# Mutations in a minibinder against a putative bacterial transcriptional regulator

The target is a putative transcriptional regulator from bacteria, or possibly one domain of it.

Target sequence: MLPVKRQNLGELEMAVLEHLWTSASGDAKGVHKSIGTQRGISLNTIQSTLERLFRKQLLKREKISHSYVYSPSVQRGELMTQLIDDVVKTLSGGKTDYLLSAFIDYAAREDESSLDRLEQLIAQRRADEPSDKNE

Starting binder sequence: DELEDAQQEAFTYQMDEVEKEAEKRGVNYENEGEYTPGDLLIVAEVMLELYNKLSPEQREIIKDFHYDLLYDLLYNQ

Co-folded model of the target and the binder:
């Protein structure tokens, strides 16, 4: 619990990011219409959330006419990789074995099929080995 | 809808002015690298200064955004 507070994104911040990863860009009014009204969240709260993500360098913004248009600075995969790297460095002293063991234990508790899916992903990654190449 | 337009325009104008002043003080908004803690403090100082120059009516339009973001910049490092 204590060491996992870094780079923590709130529920609304993640919802905004997910929306912008899908829509590529949007201004505060468009984001508010898409995810804010159904959640009972004001435009001011959407605006502050967008600006907070911009200052975390997860979004970039461009002024177009009278409003900022926001778009992702990092894609979902990049963010996930950065968060995993931070955890490895902070909690495992730079060693991945600790994280991998914990992840395997978590996946096994969550869903039996998760281990099979991991094996498939590993097999795919190994199949992309560059040492043998078709002409 | 007209209130939302006014809020969006007031927010954009305010943050544009904050950005201009912060750039004069050395913050680089075109930097793709990480902002330093010092850069974030400069932005927070400029936000406070410019907010205090707004009229009471203008302050009310962006008040919730201003305090939410200012608190985040000052206390969530």
């Amino acid at each position: 619990m204590l060491p996992v507070k870094r780079q923590n994104l709130g529920e609304l911040e993640m919802a905004v990011l997910e929306h912008l990863w899908t829509s590529a860009s949007g201004d505060a009014k468009g984001v508010h219409k898409s995810i804010g009204t159904q959640r009972g969240i004001s435009l001011n709260t959407i605006q502050s959330t967008l600006e907070r993500l911009f200052r975390k360098q997860l979004l970039k913004r461009e002024k177009i006419s009278h409003s900022y248009v926001y778009s992702p600075s990092v894609q979902r995969g990049e963010l996930m990789t950065q968060l995993i790297d931070d955890v490895v460095k902070t909690l495992s002293g730079g060693k991945t074995d600790y994280l991998l063991s914990a992840f395997i234990d978590y996946a096994a508790r969550e869903d039996e099929s998760s281990l099979d899916r991991l094996e498939q992903l590993i097999a795919q990654r190994r199949a992309d080995e560059p040492s043998d190449k078709n002409e | 809808d007209e209130l939302e337009d006014a809020q969006q325009e007031a927010f954009t104008y305010q943050m544009d002015e904050v950005e201009k002043e912060a750039e004069k003080r050395g913050v680089n908004y075109e930097n793709e690298g990480e902002y330093t803690p010092g850069d974030l403090l400069i932005v927070a100082e400029v936000m406070l200064e410019l907010y205090n120059k707004l009229s009471p009516e203008q302050r009310e339009i962006i008040k919730d955004f201003h305090y939410d973001l200012l608190y985040d910049l000052l206390y969530n490092q």

Every structure and binding outcome here comes from prediction, and none has been measured.

(1) If G33K is made in the starting design, our first reference, the binder is predicted to bind far better. In the binder's loop, G33 makes a backbone hydrogen bond to target Q57. The lysine gives this up and only grazes target K5, which hardly explains so large a gain. Replacing a flexible glycine may instead change how the binder sits, since its Q7, on helix 1, now meets target L43. G33K is carried forward.

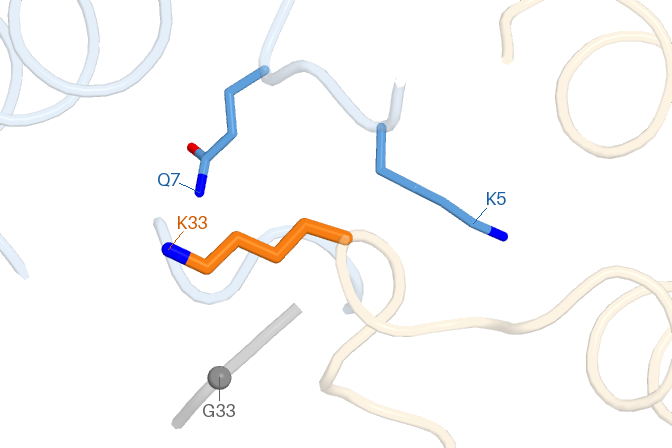
G33K near target K5 and Q7, with the old binder laid onto the new pose, the old side chain in gray, the new one in orange and target residues in blue. Only one of the repeated predictions is pictured each time, with dashes for its possible hydrogen bonds; the text follows the consensus of the predictions, so the two can differ.

(2) Swapping in E32N is expected to leave a far weaker binder. Binder E32, also in the loop, holds target R55 through a salt bridge, packing and a hydrogen bond between their backbones. Neutral asparagine cannot form the salt bridge, and it loses the other contacts too, merely brushing target Q57. This suggests that E32 anchors the loop, and the reference keeps it.

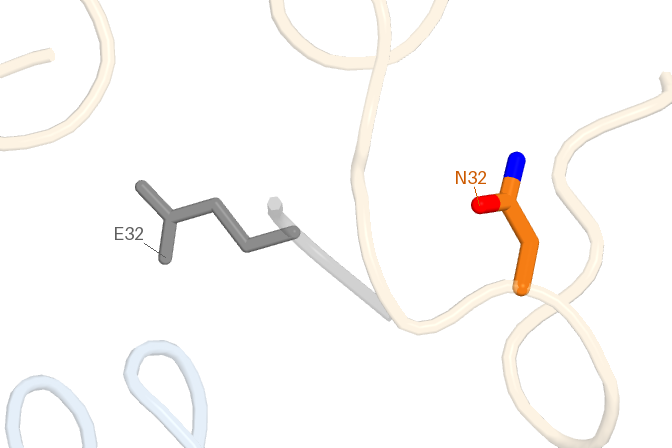
E32N, with the old binder laid onto the new pose and no target residue close enough to draw.

(3) D5Y in the binder is expected to lower affinity sharply. On helix 1, D5 forms a salt bridge with target K29, a pairing that the bulky, uncharged tyrosine cannot reproduce. The variant cannot be placed reliably on the target, so there are no new contacts to interpret, and the missing charge is only a plausible cause. The reference is unchanged.

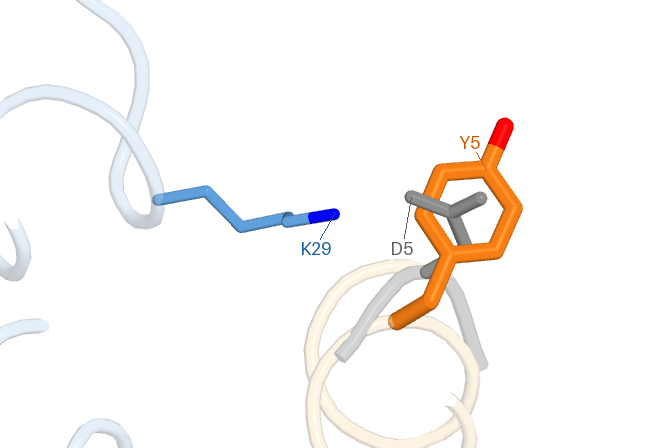
D5Y beside target K29.

(4) For variant E4F, predicted affinity is lower than that of the reference. Binder E4, on helix 1, hydrogen-bonds to target H32 and lies against target K29 and L43. Phenylalanine rests on H32 and L43 but loses both the hydrogen bond and the K29 contact. An aromatic ring seems a poor trade for the polar interaction, and E4 stays.

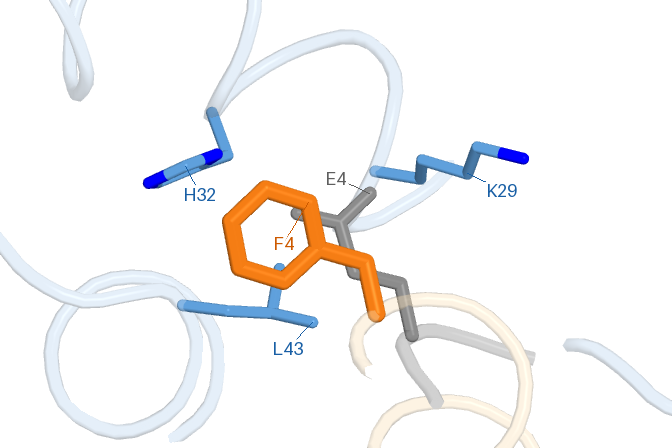
E4F with target K29, H32 and L43.

(5) If I61L is made, the binder is predicted to bind better. On helix 3, I61 scarcely reaches target N44, whereas L61 makes a backbone hydrogen bond to it. The two side chains are the same size, but leucine branches farther from the backbone and generally suits helices better, so it may let this segment settle against the target. Binder M15 also gains packing with target Q47 and Y68. I61L joins G33K in the reference.

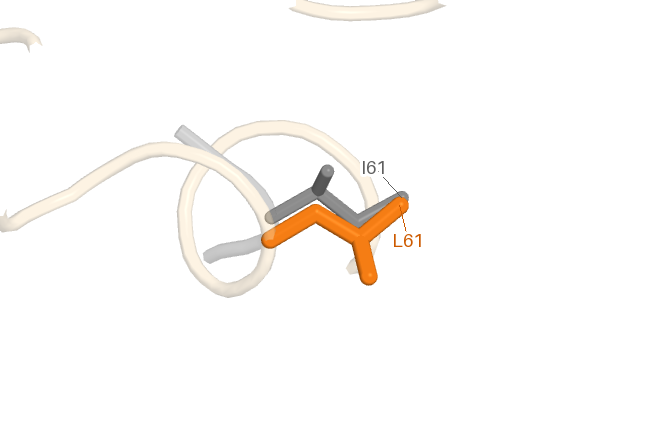
I61L, with no target residue near enough to be shown.

(6) Swapping in E9K gives a weaker binder in the prediction. On helix 1, E9 only skims target H66, while the lysine packs against it. That closer contact comes with losses next door, where binder Q8 gives up hydrogen bonds to target D27 and the backbone of K29. A positive charge may also be unwelcome on a helix that faces target K29 and K63. The mutation is dropped.

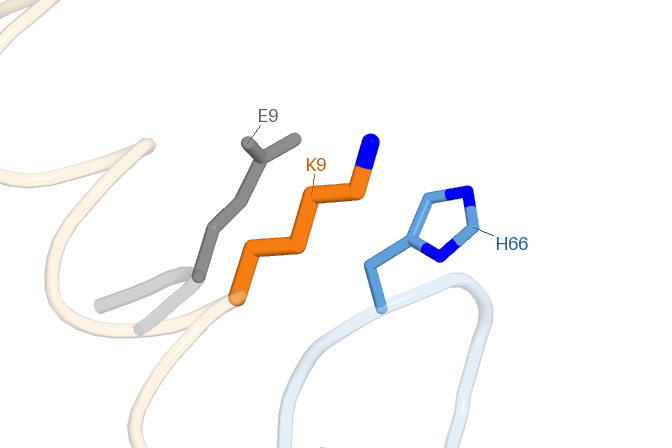
E9K next to target H66.

(7) D5Y, now in the binder carrying I61L, is expected to lower affinity greatly. This time the contacts can be compared: the salt bridge from D5 to target K29 disappears, and the tyrosine makes only glancing contact with that lysine. A large loss in both backgrounds supports the inference that this charge pair matters. D5 remains.

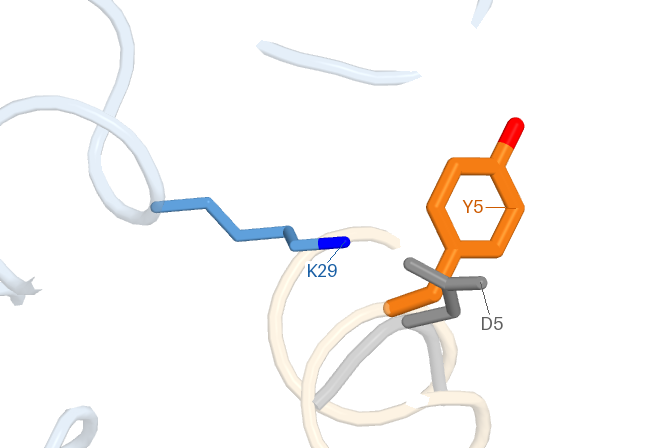
D5Y in the I61L background, with target K29.

(8) Variant N31K has far lower computed affinity than the reference. In the binder's loop, N31 rests against target Q57, but the lysine finds no lasting partner. Binder F11 also loses its packing with target L43 and N44. A short, neutral amide may fit here better than a long, positive side chain, particularly as the loop lies by target R55. N31 is retained.

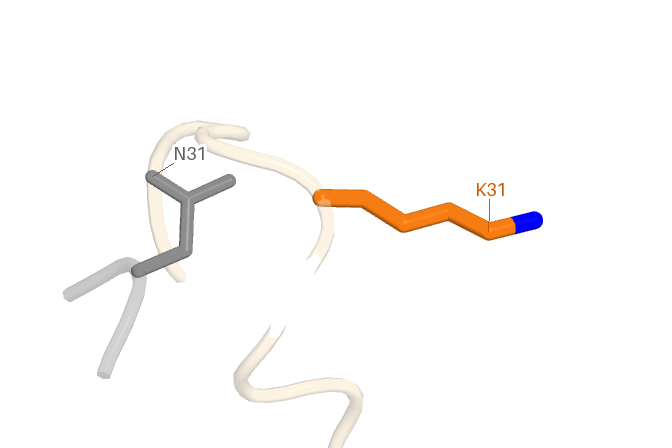
N31K, with the old binder overlaid on the new pose and no target residue within drawing range.

(9) If E32R is made, the binder is predicted to bind far worse. The mutation reverses the charge of the loop residue that pairs with target R55. The salt bridge, packing and backbone hydrogen bond all vanish, leaving a faint contact with target Q57. Repulsion between the arginines could contribute, but neutral asparagine is also very costly, so losing the glutamate's interactions is the simpler explanation. The reference stands.

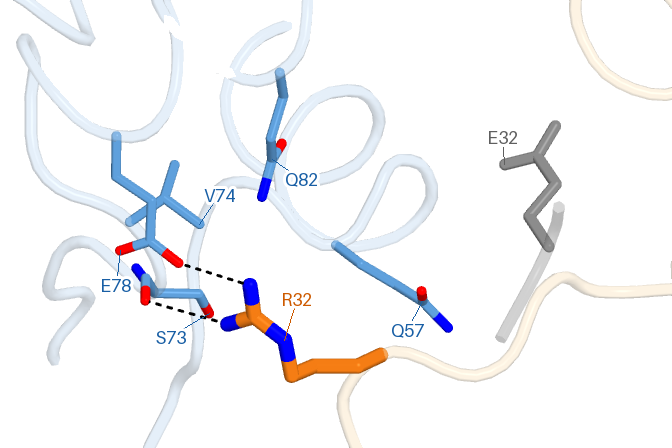
E32R with target Q57, S73, V74, E78 and Q82, the old binder laid onto the new pose.

(10) Swapping in Q7L is expected to leave a much weaker binder. On helix 1, glutamine and leucine both lie against target L43, and a hydrophobic partner for that leucine would seem reasonable. The local contacts do not explain the result. Elsewhere, binder F11 leaves target L43 and N44 and binder T12 loses a hydrogen bond to the backbone of target H66, though these shifts need not be the cause. Q7 is kept.

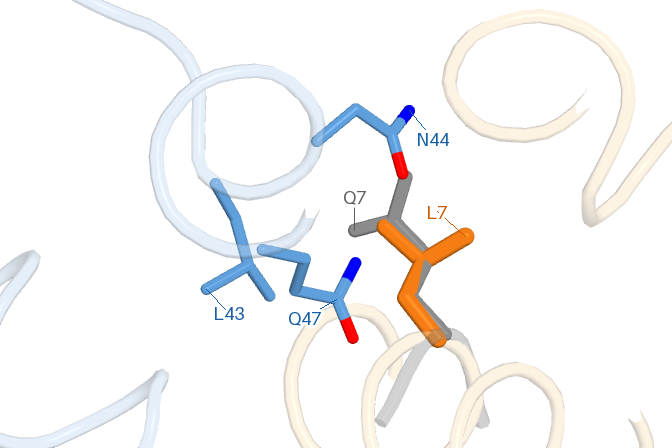
Q7L with target L43, N44 and Q47.

(11) Y29N in the binder is expected to reduce affinity steeply. From the loop, Y29 hydrogen-bonds to target E51 and packs against target E51, F54 and R55. Tyrosine suits such a mixed surface because it offers both a broad ring and a polar tip. Asparagine holds no stable contact, presumably because it lacks the reach and the area. Y29 stays in the reference.

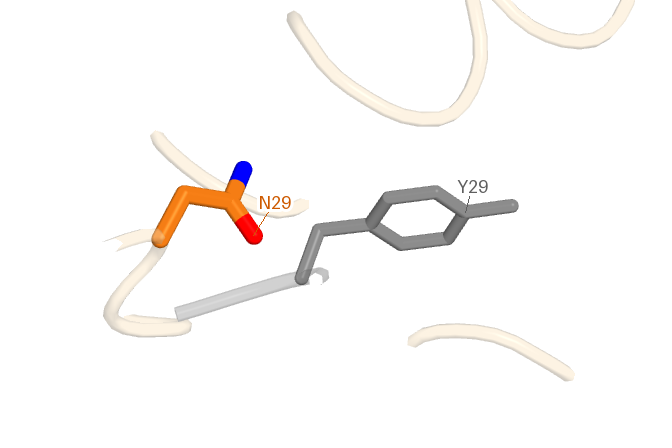
Y29N, with the old binder superimposed on the new pose and no target residue close enough to appear.

(12) For variant E32D, modelled affinity is far below that of the reference. Aspartate keeps the negative charge and is just one methylene shorter, yet this loop position loses all its contacts with target R55 and only grazes target Q57. Taken with E32N and E32R, this implies that charge alone is insufficient and that glutamate's length matters too. The reference keeps E32.

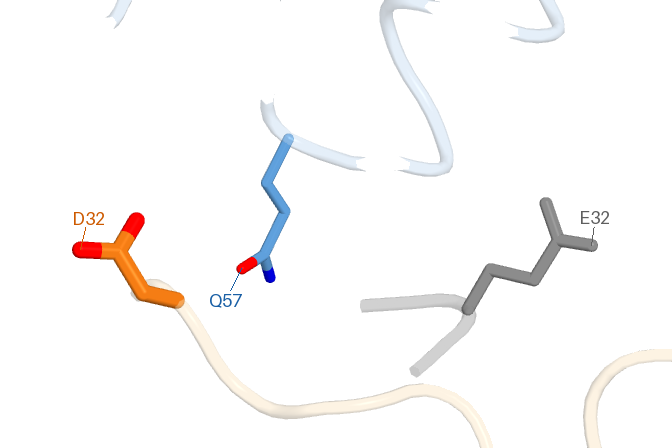
E32D near target Q57, with the old binder laid onto the new pose.

(13) If F65V is made, the binder is predicted to bind about equally well. On helix 3, F65 packs against target N44, Q47 and S48 and makes a backbone hydrogen bond to N44. Valine loses that bond but touches the same residues. The aromatic ring therefore seems dispensable against this polar patch. With no clear gain, F65V is not carried forward.

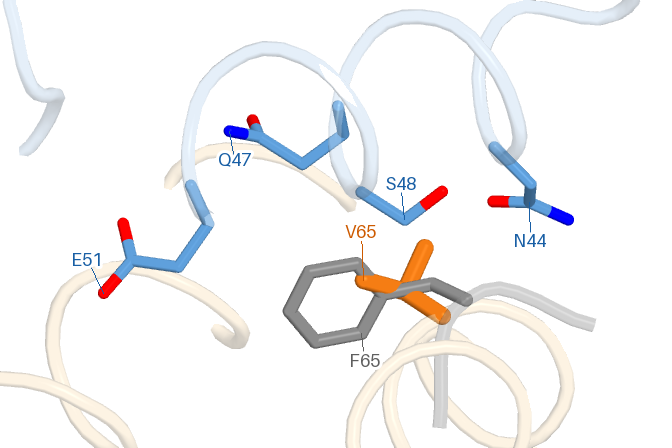
F65V with target N44, Q47, S48 and E51.

(14) Swapping in F65A is expected to make a stronger binder. Of the phenylalanine's contacts with target N44, Q47 and S48, alanine keeps only the packing with N44. Meanwhile, binder Q8 gains contact with target A28, and binder F11 with target E51. Since valine brings no gain, simply removing the ring is not enough; alanine's still smaller size or its preference for helices may be what helps. F65A joins G33K and I61L in the reference.

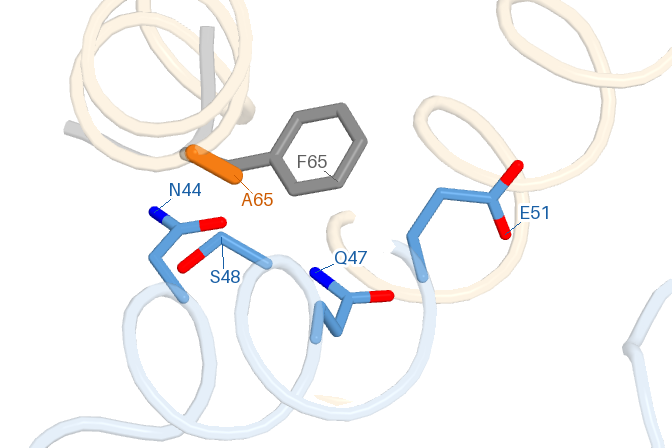
F65A with target N44, Q47, S48 and E51.

(15) M15D in the binder is expected to lower affinity drastically. On helix 1, M15 lies against target E51 and Y68. No dependable pose emerges for the variant, so any explanation rests on the old contacts. Aspartate probably removes useful nonpolar packing against the tyrosine while bringing a negative charge close to the glutamate. M15 is retained.

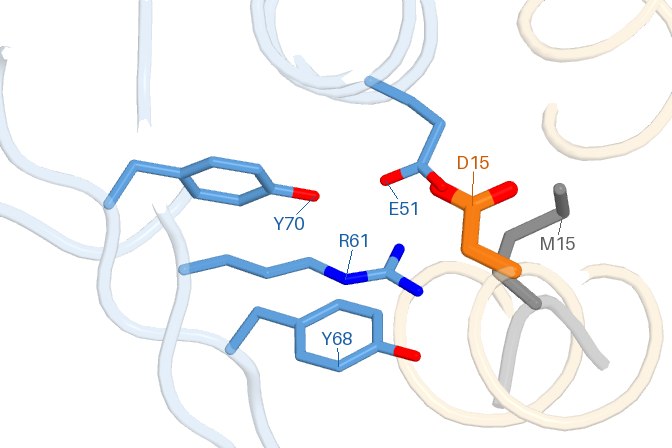
M15D laid onto the earlier design's pose, with target E51, R61, Y68 and Y70.

(16) Variant E30K is similar to the reference in predicted affinity. In the binder's loop, both glutamate and lysine rest on target F54, and the lysine adds a backbone hydrogen bond to target Q57, while binder M15 loses contact with target Y68. Tolerance of a charge reversal suggests that the F54 contact uses the aliphatic stem common to both side chains. The reference keeps E30.

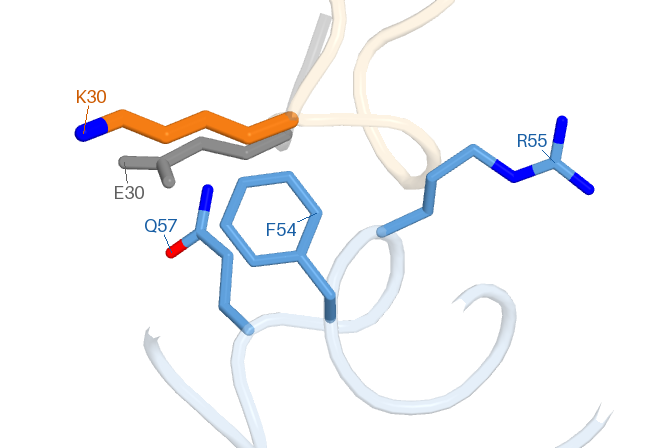
E30K with target F54, R55 and Q57.

(17) If E19Y is made, the binder is predicted to bind far worse. On helix 1, E19 forms a salt bridge with target R61. Tyrosine replaces it with packing against target F54 and R61, while binder Y29 loses its own contact with F54 and its hydrogen bond to target E51. The new ring may thus both remove a charge pair and disturb the loop. The mutation is not kept.

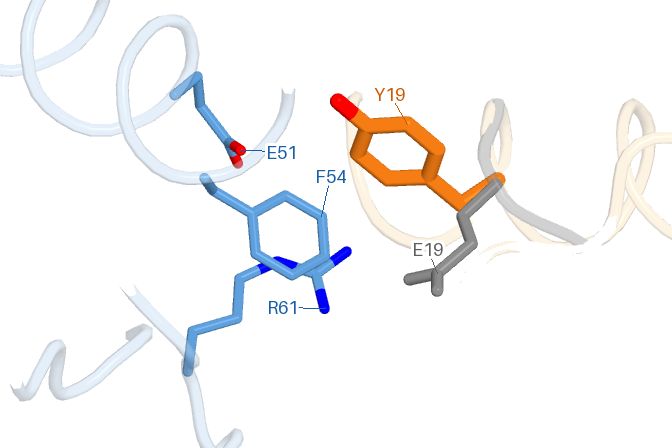
E19Y with target E51, F54 and R61.

The best design overall is variant 14, which carries G33K, I61L and F65A. It is predicted to bind far better than the starting design, and its interface is modelled with confidence.

Final binder sequence: DELEDAQQEAFTYQMDEVEKEAEKRGVNYENEKEYTPGDLLIVAEVMLELYNKLSPEQRELIKDAHYDLLYDLLYNQ

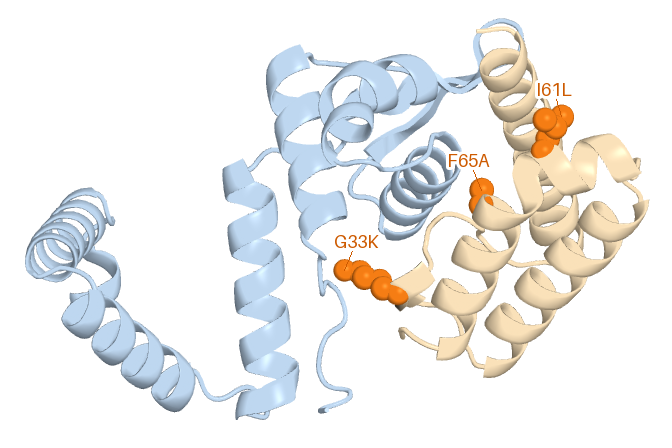
The whole final complex, with the target in pale blue, the binder in pale orange and the side chains changed by G33K, I61L and F65A as orange spheres.

Against this target, the predictions favor acidic side chains that meet its basic ones. On binder helix 1, that means D5 for target K29 and E19 for target R61, supported by E4 at target H32. The same helix does better with a flexible, nonpolar methionine than with aspartate at position 15, with glutamine than leucine at 7, and with glutamate than lysine at 9.

In the binder's loop, the predictions favor the full length of glutamate at 32 for target R55, a tyrosine at 29 across target E51, F54 and R55, and a compact asparagine at 31 by target Q57. Lysine is much preferred to glycine at 33, while position 30 accepts either glutamate or lysine. On helix 3, leucine at 61 and a small alanine at 65 suit the polar surface around target N44.

The changes to avoid, by these predictions, are replacing the acids at binder positions 4, 5 and 19 with aromatic rings, shortening E32 or altering its charge, and putting short polar residues in place of M15 or Y29.